# Tuning an antibody Fv against a Clostridiales protein

The surface covered in this study is a patch of helices, loops and nearby strands on a putative Se/S carrier protein-like domain-containing protein from a Clostridiales bacterium. The binder is an antibody Fv. All structures and effects described here are predictions, with no experimental measurement behind them.

Target sequence: MYKDISLFMPRRKVMEYVVAAFRSRASVVAFYEYLRNRRVNAEIVNTPKEAGVGCGLSVKFSPRIFVYVKNAVFSSGIKNFAGFFLVKTVAGRRFVKSI

Starting Fv: VH: QVQLVQSGAEVKKPGSSVKVSCKASGGSIRNYVISWVRQAPGQGLEWMGWILPILDFTNYAQKFQGRVIITADESSNTAYMELNSLKSEDTAVYYCAKLNAYVSPRPGEGPVEYLDIWGQGTMVTVSS VL: DIVLTQTPLSLPVSLGDQASISCRSSQSLDDGNGGIYLHWYLQKPGQSPKLLIYKTSNRASGVPDRFSGSGSGTDFTLKISRVEAEDLGVYFCSQVDLSPPTTFGAGTKLELK

A model of the two together, with the target as the first chain:
Amino acid sequence: MYKDISLFMPRRKVMEYVVAAFRSRASVVAFYEYLRNRRVNAEIVNTPKEAGVGCGLSVKFSPRIFVYVKNAVFSSGIKNFAGFFLVKTVAGRRFVKSI
Amino acid sequence: QVQLVQSGAEVKKPGSSVKVSCKASGGSIRNYVISWVRQAPGQGLEWMGWILPILDFTNYAQKFQGRVIITADESSNTAYMELNSLKSEDTAVYYCAKLNAYVSPRPGEGPVEYLDIWGQGTMVTVSS
Amino acid sequence: DIVLTQTPLSLPVSLGDQASISCRSSQSLDDGNGGIYLHWYLQKPGQSPKLLIYKTSNRASGVPDRFSGSGSGTDFTLKISRVEAEDLGVYFCSQVDLSPPTTFGAGTKLELK
């Protein structure tokens, strides 16, 4: 079986992802489940400290599906949304940007 | 409601470049996926690439990789498509279009996406 | 790349006829859970394409109910129950994905006999 192509293409230690932060853990879990039930890849991770908002947990997903997930925050009706943040790691250095 | 208005027709010589603009109204282009699609006379539709300005994220069709540059200027609410090293086969109407993309509200359904708002088109003629 | 094959490429009709246009994809567009990712556009002469049917069977806003879409897997059909003059033009099927490439069928020209 062939591995996920993303595992074969590390690009100079550049890694990118987006997190959706919420102000409660219940909202994070609810949003994660909402996405999983709709066949959207996501995982629960610690909120980057640089974001400065939320409950400490966030929903992580690939930037390439940002448009889908952005619309899902609104359509899910899940409360306490605190923002989206783009996270880049370049040569072990982390950069976080509100988007 | 969202509208996309494109720049006017252009006549170009082979080897030159063209830059087509696509100005949005009724919303901020920053948050849209703007696709570029062309149509040669009497032919079908051919996807060229797209941009998501909020992430500065672009994707190009392999056929155009290296010749096309898609950009956006948030201050003017305008997306651009630049095609370099023009050839006669690049004669076409060039469209910008906004992607509508969302997670279905129904459990078990996958994501939904389609091009819902199109610009009026820009005729680019490449002739010697 | 997903190849979409439309038949016929030209469909001559008289006003009031029923019309049927086929689109066949090189891969299944059905995810088994009601997600069917085939869309139809109409391009009238001198105009940009306009969305007609999304996700196989859903009419876009303002599209008359004489238009219907159906299909699953690799085989999709657009039907017009009674052709009117404003329906003349080129019909394209399309699959759209944020992961390139987006592809279109070659088009079916609906025209008067």

Residues are numbered sequentially along each chain, not by an antibody numbering scheme. On the target, Y34, N37, R38, F66, V67, Y68, N71, A72 and S75 lie in helices; R39, V40, P63, R64 and I99 lie in loops. Each trial modifies the current lead, the best design so far, and is compared with it.

## Trial 1

Heavy-chain N31L in CDR-H1 and light-chain L98F in CDR-L3 are tried first. The starting Fv has no reliable placement on the target, so neither original residue has assignable contacts.

Predicted binding is weaker. The variant also lacks a dependable pose, leaving no structural explanation, and the starting design stays.

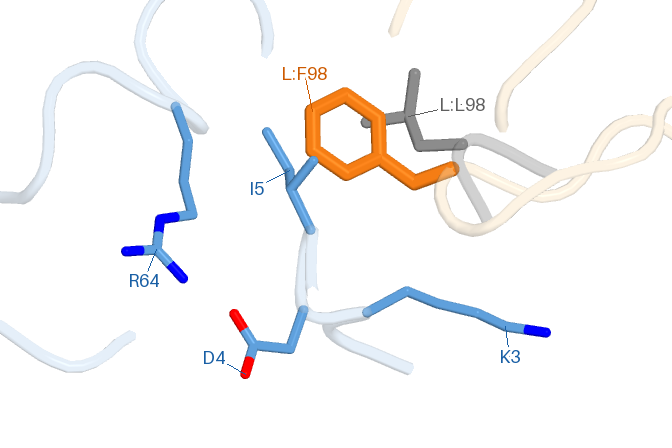
Light-chain L98F near target K3, D4, I5 and R64, with the old binder overlaid on the new pose; in close-ups, old side chains are gray, new ones orange and target residues blue. In every panel, a dashed line is a polar contact in that particular model; a bond that most other predictions lack is treated as absent in the text.

## Trial 2

Heavy-chain E113F in CDR-H3 accompanies light-chain S99G in CDR-L3, again with no earlier contacts to go on.

The pair is expected to enhance affinity greatly and becomes the current lead. A credible complex emerges: heavy-chain F113 rests against target Y68, while light-chain G99 grazes target F8 and R64. A ring plausibly suits the tyrosine better than a carboxylate, although either change could contribute.

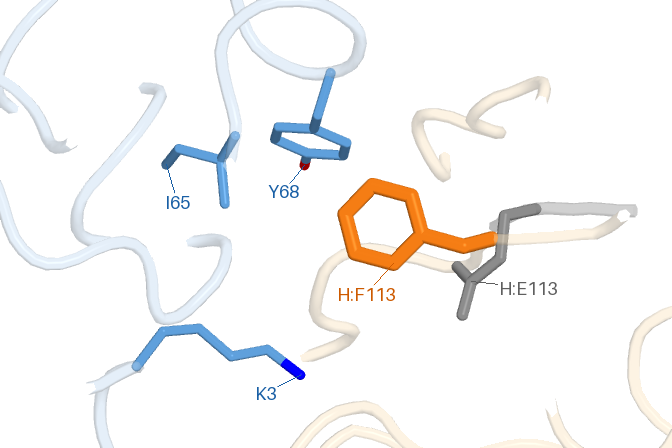
Heavy-chain E113F with target K3, I65 and Y68.

## Trial 3

The changes are heavy-chain F57L in CDR-H2, heavy-chain Y102R in CDR-H3 and light-chain G99N. Beforehand, heavy-chain F57 lies against target E16 and P63, heavy-chain Y102 brushes target Y68, and light-chain G99 has only its glancing contacts.

The combination is computed to be favorable, and all three are carried forward. Heavy-chain L57 now meets target P63 and R64, while heavy-chain R102 and light-chain N99 remain marginal. Leucine may fit well between proline and the aliphatic stem of arginine, but its effect is not isolated.

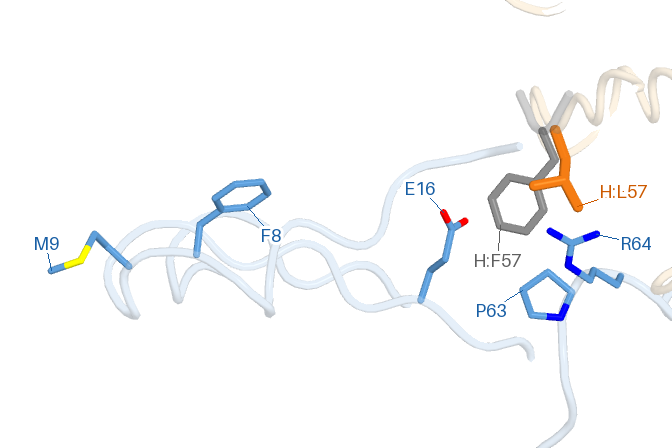
Heavy-chain F57L with target E16, P63 and R64.

## Trial 4

The heavy chain receives L57V, V103S and E109G. Its L57 contacts target P63 and R64; in CDR-H3, V103 nestles among target Y34, Y68, N71, A72 and S75, and E109 skims target N37 and R38.

This variant is expected to be a much weaker binder and is discarded. No dependable pose remains. Shrinking two packed side chains probably leaves gaps, and glycine may loosen the loop.

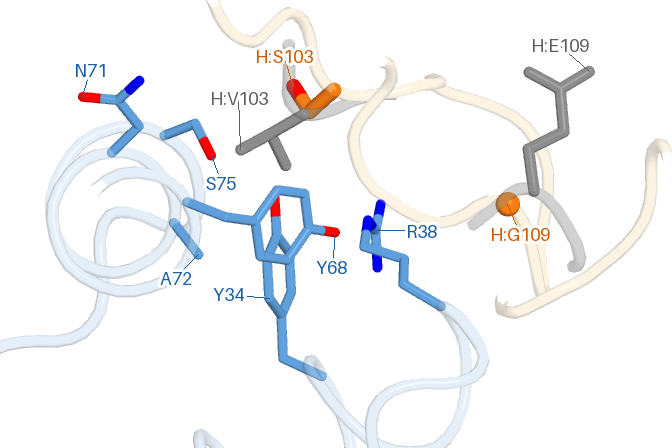
Heavy-chain V103S and E109G on the earlier pose, with target Y34, R38, Y68 and N71.

## Trial 5

Heavy-chain R30N, I54M and G110E join light-chain L98A. In the heavy chain, R30 has no persistent partner, I54 of CDR-H2 leans on target F66 and I99, and G110 of CDR-H3 grazes target R38 and R39. Light-chain L98 makes a backbone hydrogen bond to target R64.

The set is predicted to be strongly deleterious, so the current lead stands. With the placement now uncertain, blame cannot be assigned, though replacing a branched side chain or a loop glycine could disturb the fit.

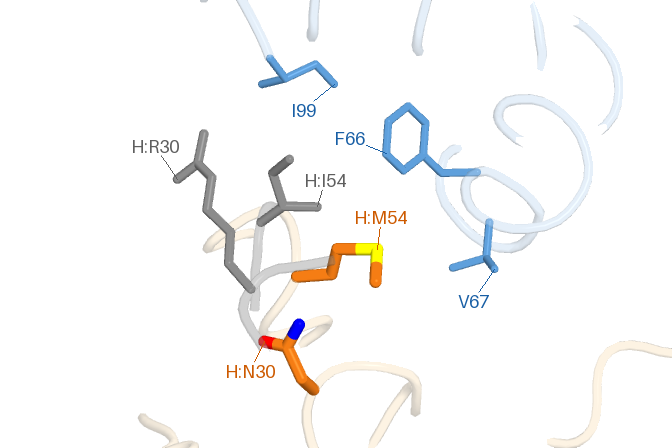
Heavy-chain I54M and R30N with target F66, V67 and I99.

## Trial 6

Heavy-chain E109P alters a light contact with target N37 and R38, and light-chain L98Q alters the residue hydrogen-bonded to target R64.

Predicted binding is far weaker, and neither is kept. The Fv shifts: heavy-chain P109 only brushes target R38 and R39, and light-chain Q98 lacks the hydrogen bond. Despite new packing on target N37 and I65, heavy-chain I54, L57 and A101 lose target I99, R64 and V67, respectively. Even a bond involving the backbone may depend on the side chains that position it.

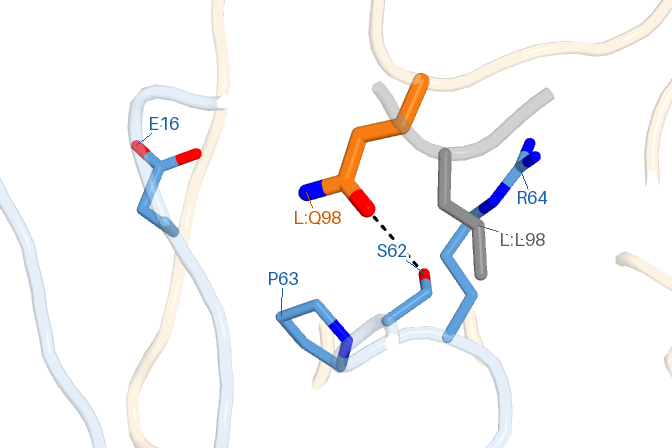
Light-chain L98Q with target S62, P63 and R64, the old binder overlaid on the new pose.

## Trial 7

Heavy-chain L57M, R102K, G108Y and P111E are combined. Heavy-chain L57 contacts target P63 and R64, and heavy-chain R102 grazes target Y68. Further along CDR-H3, G108 forms a backbone-to-backbone hydrogen bond with target N37, and P111 sits against target V40 and Y68.

The changes are expected to reduce affinity sharply and are dropped. The complex is no longer well defined. Glycine permits unusual backbone angles and proline restricts them, so replacing both may reshape the loop.

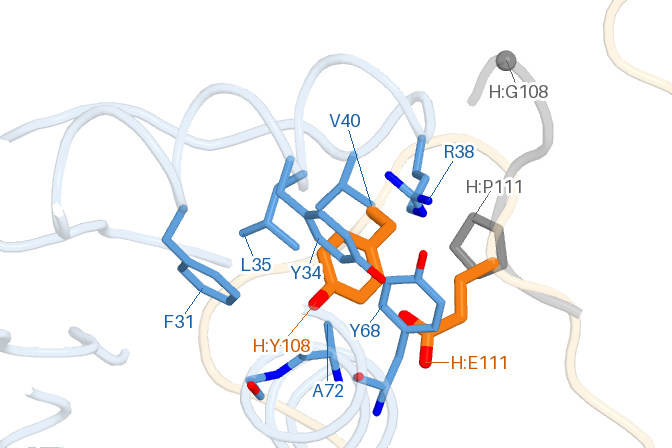
Heavy-chain P111E and G108Y on the earlier pose, with target Y34, R38, V40 and Y68.

## Trial 8

Heavy-chain L57F restores the original ring beside target P63 and R64, while heavy-chain G110Y adds one at the glycine skirting target R38 and R39.

The result is computed to be highly unfavorable; the current lead is retained. No convincing pose is found. Because phenylalanine at heavy-chain 57 allowed a defined complex earlier, G110Y is the likelier cause.

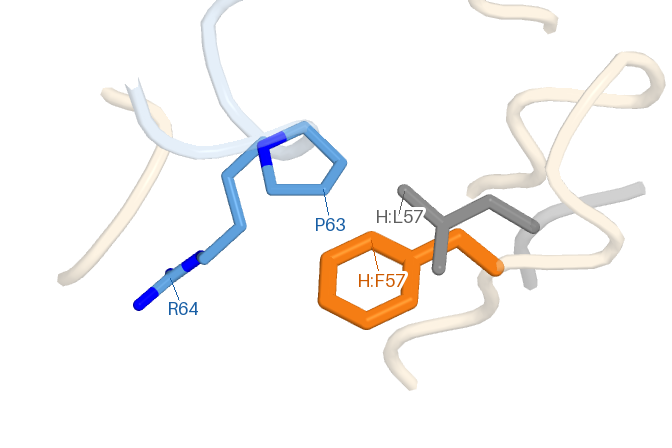
Heavy-chain L57F with target P63 and R64.

## Trial 9

This trial introduces heavy-chain R30G, G110A and F113P. The arginine has no lasting contact, the glycine borders target R38 and R39, and the phenylalanine packs against target Y68.

Predicted binding is much weaker, and the variant is set aside. Its placement is unreliable, as with every replacement of heavy-chain G110 so far. Glycine may be needed there, but losing the ring and inserting proline could equally explain this result.

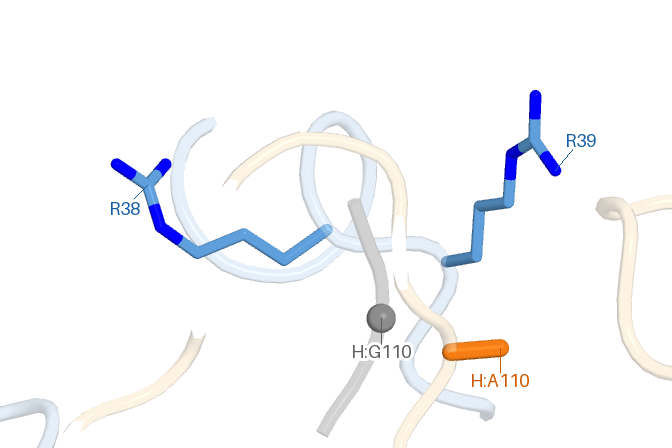
Heavy-chain G110A with target R38 and R39.

## Trial 10

Heavy-chain S104P, E109L and F113S come with light-chain L98M. Heavy-chain S104 has a backbone hydrogen bond to target R38, E109 skims target N37 and R38, and F113 contacts target Y68. Light-chain L98 bonds to target R64.

Together they are predicted to be severely deleterious and are not adopted. Heavy-chain P104 keeps its bond, heavy-chain S113 hydrogen-bonds to target Y68, and light-chain M98 trades target R64 for Y68. However, heavy-chain A101 loses its backbone bond to target N71, and heavy-chain V103 stops packing on target Y34 and N71. New contacts, including a backbone bond from that valine to target N71, apparently cannot compensate.

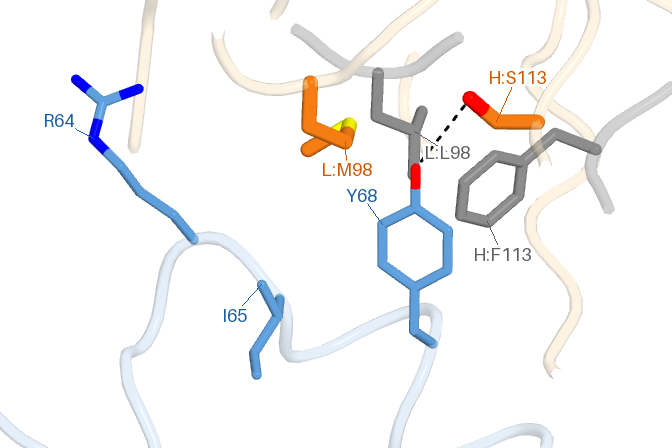
Light-chain L98M and heavy-chain F113S with target R64, I65 and Y68.

## Trial 11

Heavy-chain S28I changes a CDR-H1 residue without a stable partner. Light-chain N33K changes a CDR-L1 residue lightly touching target R39.

The pair is predicted to be neutral, leaving the current lead in place. Heavy-chain I28 finds no partner, and light-chain K33 stays marginal. Light-chain D31 loses a backbone hydrogen bond to target R39, suggesting some tolerance at this edge.

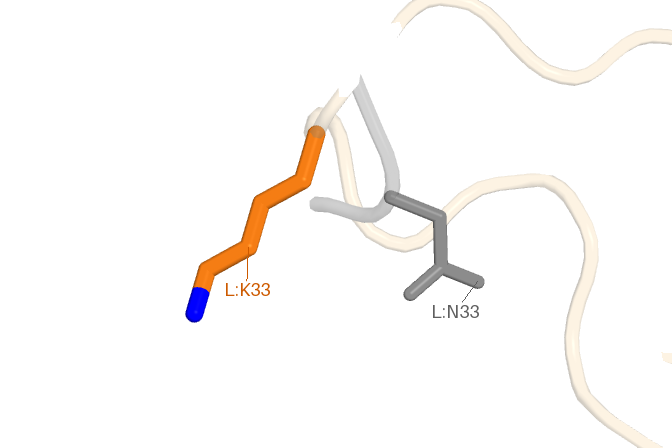
Light-chain N33K, with no target residue near enough to draw.

## Trial 12

Heavy-chain I54Y and V103Q are tested with light-chain L98D. The isoleucine contacts target F66 and I99, the valine occupies the helical site around target Y68, and the leucine bonds to target R64.

A far weaker binder is expected, and the changes are rejected. In a shifted pose, light-chain D98 gains a salt bridge to target R64, and heavy-chain Y54 adds target K70 to its contacts. Yet heavy-chain Q103 merely brushes target Y68, while heavy-chain L52 loses target F66 and heavy-chain A101 loses target V67. The new charge pair seemingly cannot repay the lost nonpolar packing.

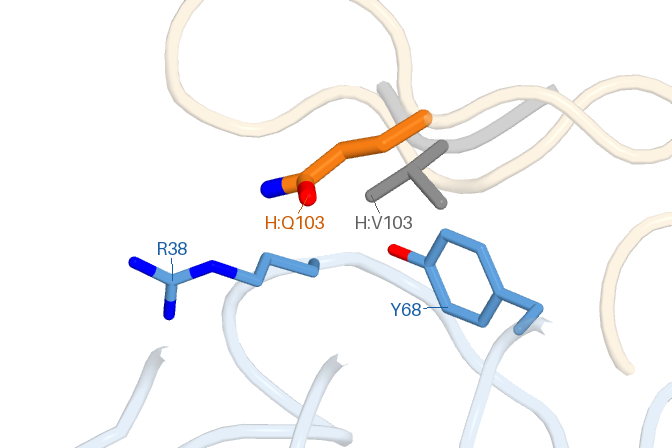
Heavy-chain V103Q with target R38 and Y68, the old binder overlaid on the new pose.

## Trial 13

Heavy-chain S28I and A101V are combined with light-chain D97N and P101R in CDR-L3. Only heavy-chain A101, in CDR-H3, has steady contacts: it packs against target V67 and Y68 and makes a backbone hydrogen bond to target N71.

The set is expected to enhance affinity and becomes the current lead. Heavy-chain V101 preserves those contacts, and the other three still have no steady ones. Heavy-chain W50 and light-chain P100 newly pack against target R64. Valine may fill its site more fully, though the light-chain changes could help indirectly by adjusting CDR-L3.

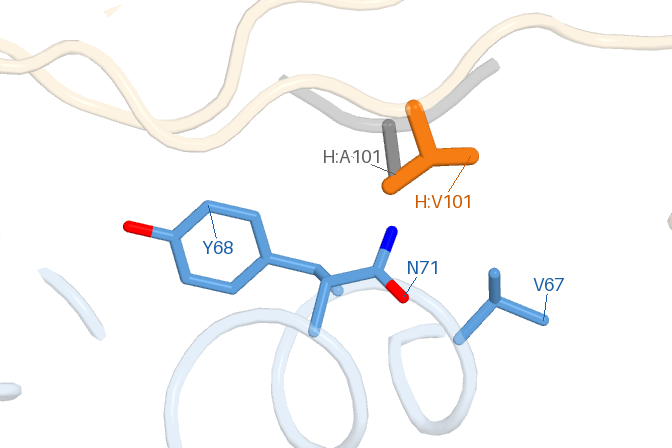
Heavy-chain A101V with target V67, Y68 and N71.

## Trial 14

Heavy-chain L52R replaces a CDR-H2 leucine resting on target F66 and V67. Light-chain G34L replaces a CDR-L1 glycine grazing target R39.

The pair is computed to be very unfavorable and is discarded. The pose becomes uncertain. Arginine is probably too long and too polar for this hydrophobic spot, although the glycine change may also cost something.

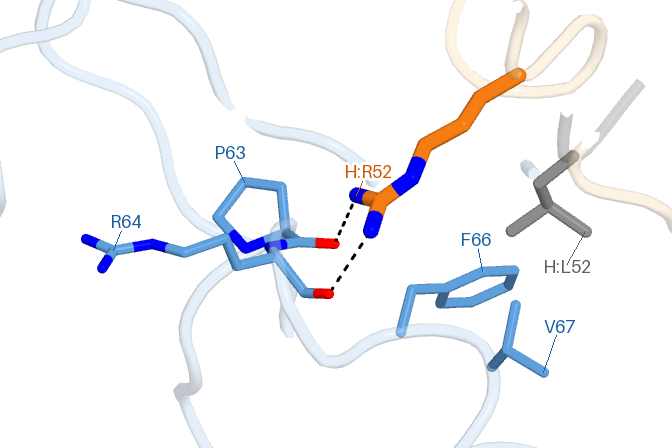
Heavy-chain L52R with target P63, R64, F66 and V67.

## Trial 15

Heavy-chain V103I and E109Y accompany light-chain N99Y. The valine sits in its helical site, the glutamate skims target N37 and R38, and the asparagine brushes target R64.

Predicted binding is weaker, so the current lead stays. Light-chain Y99 gains packing and a backbone hydrogen bond with target R64, while heavy-chain Y109 remains peripheral. Heavy-chain I103 retains target Y68, N71 and A72 but loses Y34 and S75, and heavy-chain V101 loses its bond to target N71. Even one extra carbon may unseat the loop here.

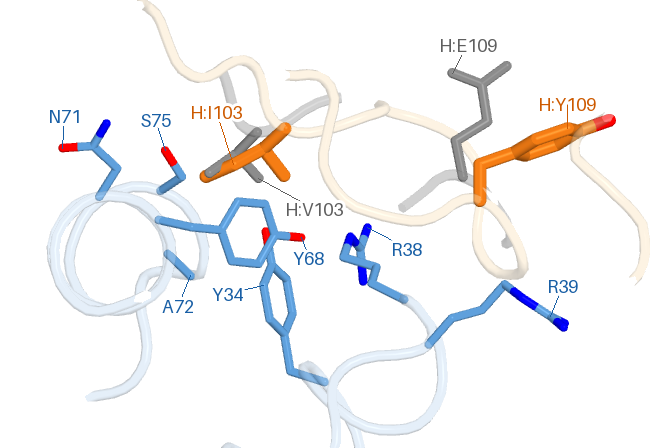
Heavy-chain V103I and E109Y with target Y34, R38, Y68 and N71.

## Trial 16

Heavy-chain L52W alters the contact with target F66 and V67, and heavy-chain P111K alters that with target V40 and Y68.

These changes are expected to reduce affinity greatly and are not kept. No trustworthy pose results. Tryptophan, like arginine, may overfill the leucine's space, while lysine, like glutamate, replaces a rigid nonpolar ring with a flexible charge.

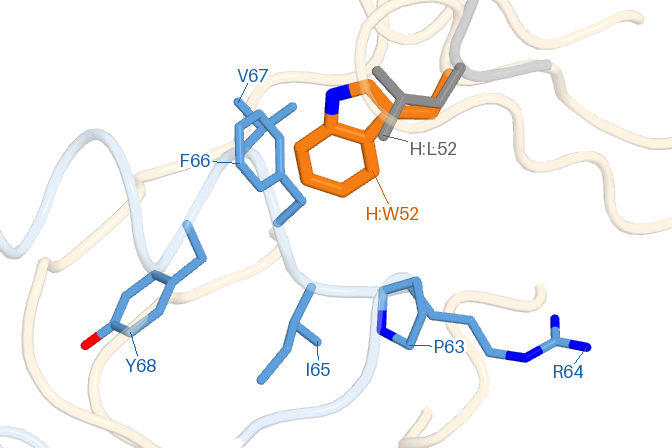
Heavy-chain L52W on the earlier pose, with target R64, F66, V67 and Y68.

## Trial 17

Heavy-chain L55A and N59Q in CDR-H2 join light-chain P100Y in CDR-L3. The leucine packs against target P63, F66 and I99; the asparagine grazes target R64, and the proline rests against it.

The variant is predicted to be strongly deleterious and is dropped. Heavy-chain A55 reaches only target P63, heavy-chain Q59 has no steady contact, and light-chain Y100 hydrogen-bonds to the target R64 backbone. Heavy-chain L52 also loses target F66, and heavy-chain R30 approaches the like-charged target K97. Thinning the hydrophobic cluster probably contributes to the loss.

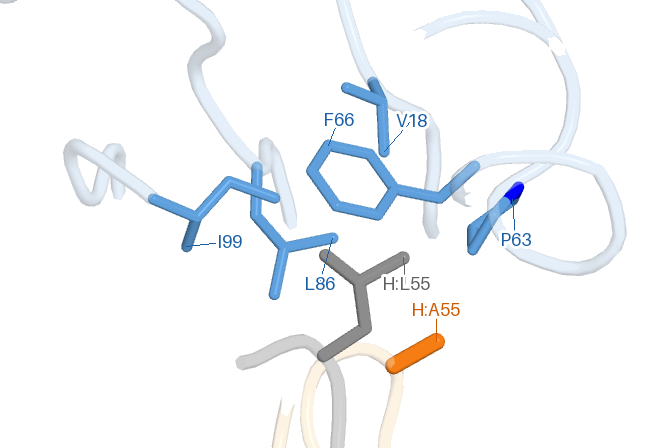
Heavy-chain L55A with target V18, P63, F66, L86 and I99.

## What this target asks of a binder

The best design comes from trial 13, and its predicted binding is far stronger than that of the start. It carries heavy-chain S28I, F57L, A101V, Y102R and E113F, with light-chain D97N, S99N and P101R.

Final Fv: VH: QVQLVQSGAEVKKPGSSVKVSCKASGGIIRNYVISWVRQAPGQGLEWMGWILPILDLTNYAQKFQGRVIITADESSNTAYMELNSLKSEDTAVYYCAKLNVRVSPRPGEGPVFYLDIWGQGTMVTVSS VL: DIVLTQTPLSLPVSLGDQASISCRSSQSLDDGNGGIYLHWYLQKPGQSPKLLIYKTSNRASGVPDRFSGSGSGTDFTLKISRVEAEDLGVYFCSQVNLNPRTTFGAGTKLELK

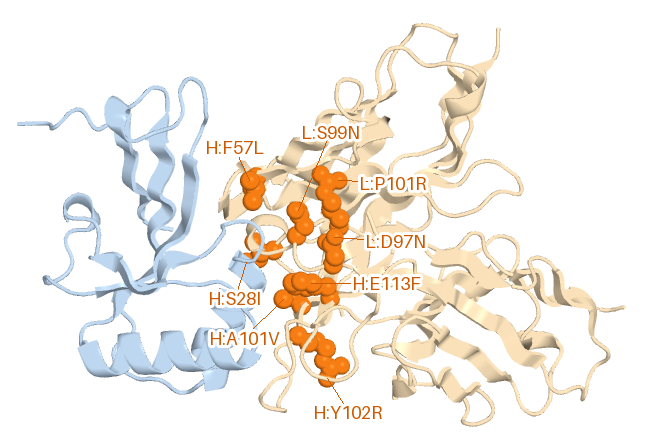
The final complex, with the target pale blue, the binder pale orange and side chains differing from the start as orange spheres.

The predictions favor medium-sized aliphatic side chains in CDR-H2: heavy-chain L52, I54, L55 and L57 cover target P63, R64, F66, V67 and I99. Heavy-chain W50 and light-chain P100 also pack against target R64, and light-chain L98 is best left alone.

In CDR-H3, they favor compact valines at heavy-chain 101 and 103 against the helical surface around target Y68, with the backbone bond from heavy-chain V101 to target N71 intact. Heavy-chain P111 covers target V40 and Y68, and heavy-chain S104, heavy-chain G108 and light-chain N33 make backbone bonds to target R38, N37 and R39, respectively. Heavy-chain F113 arrives with the large predicted gain, although it is not a main contact in the final model.

Most changes are tested in groups, so the cautions are inferences. The predictions argue against replacing heavy-chain G108, G110 or P111, putting bulk or charge at heavy-chain 52, and resizing heavy-chain 103 or making it polar. They also disfavor gaining a hydrogen bond or salt bridge at the expense of close nonpolar packing.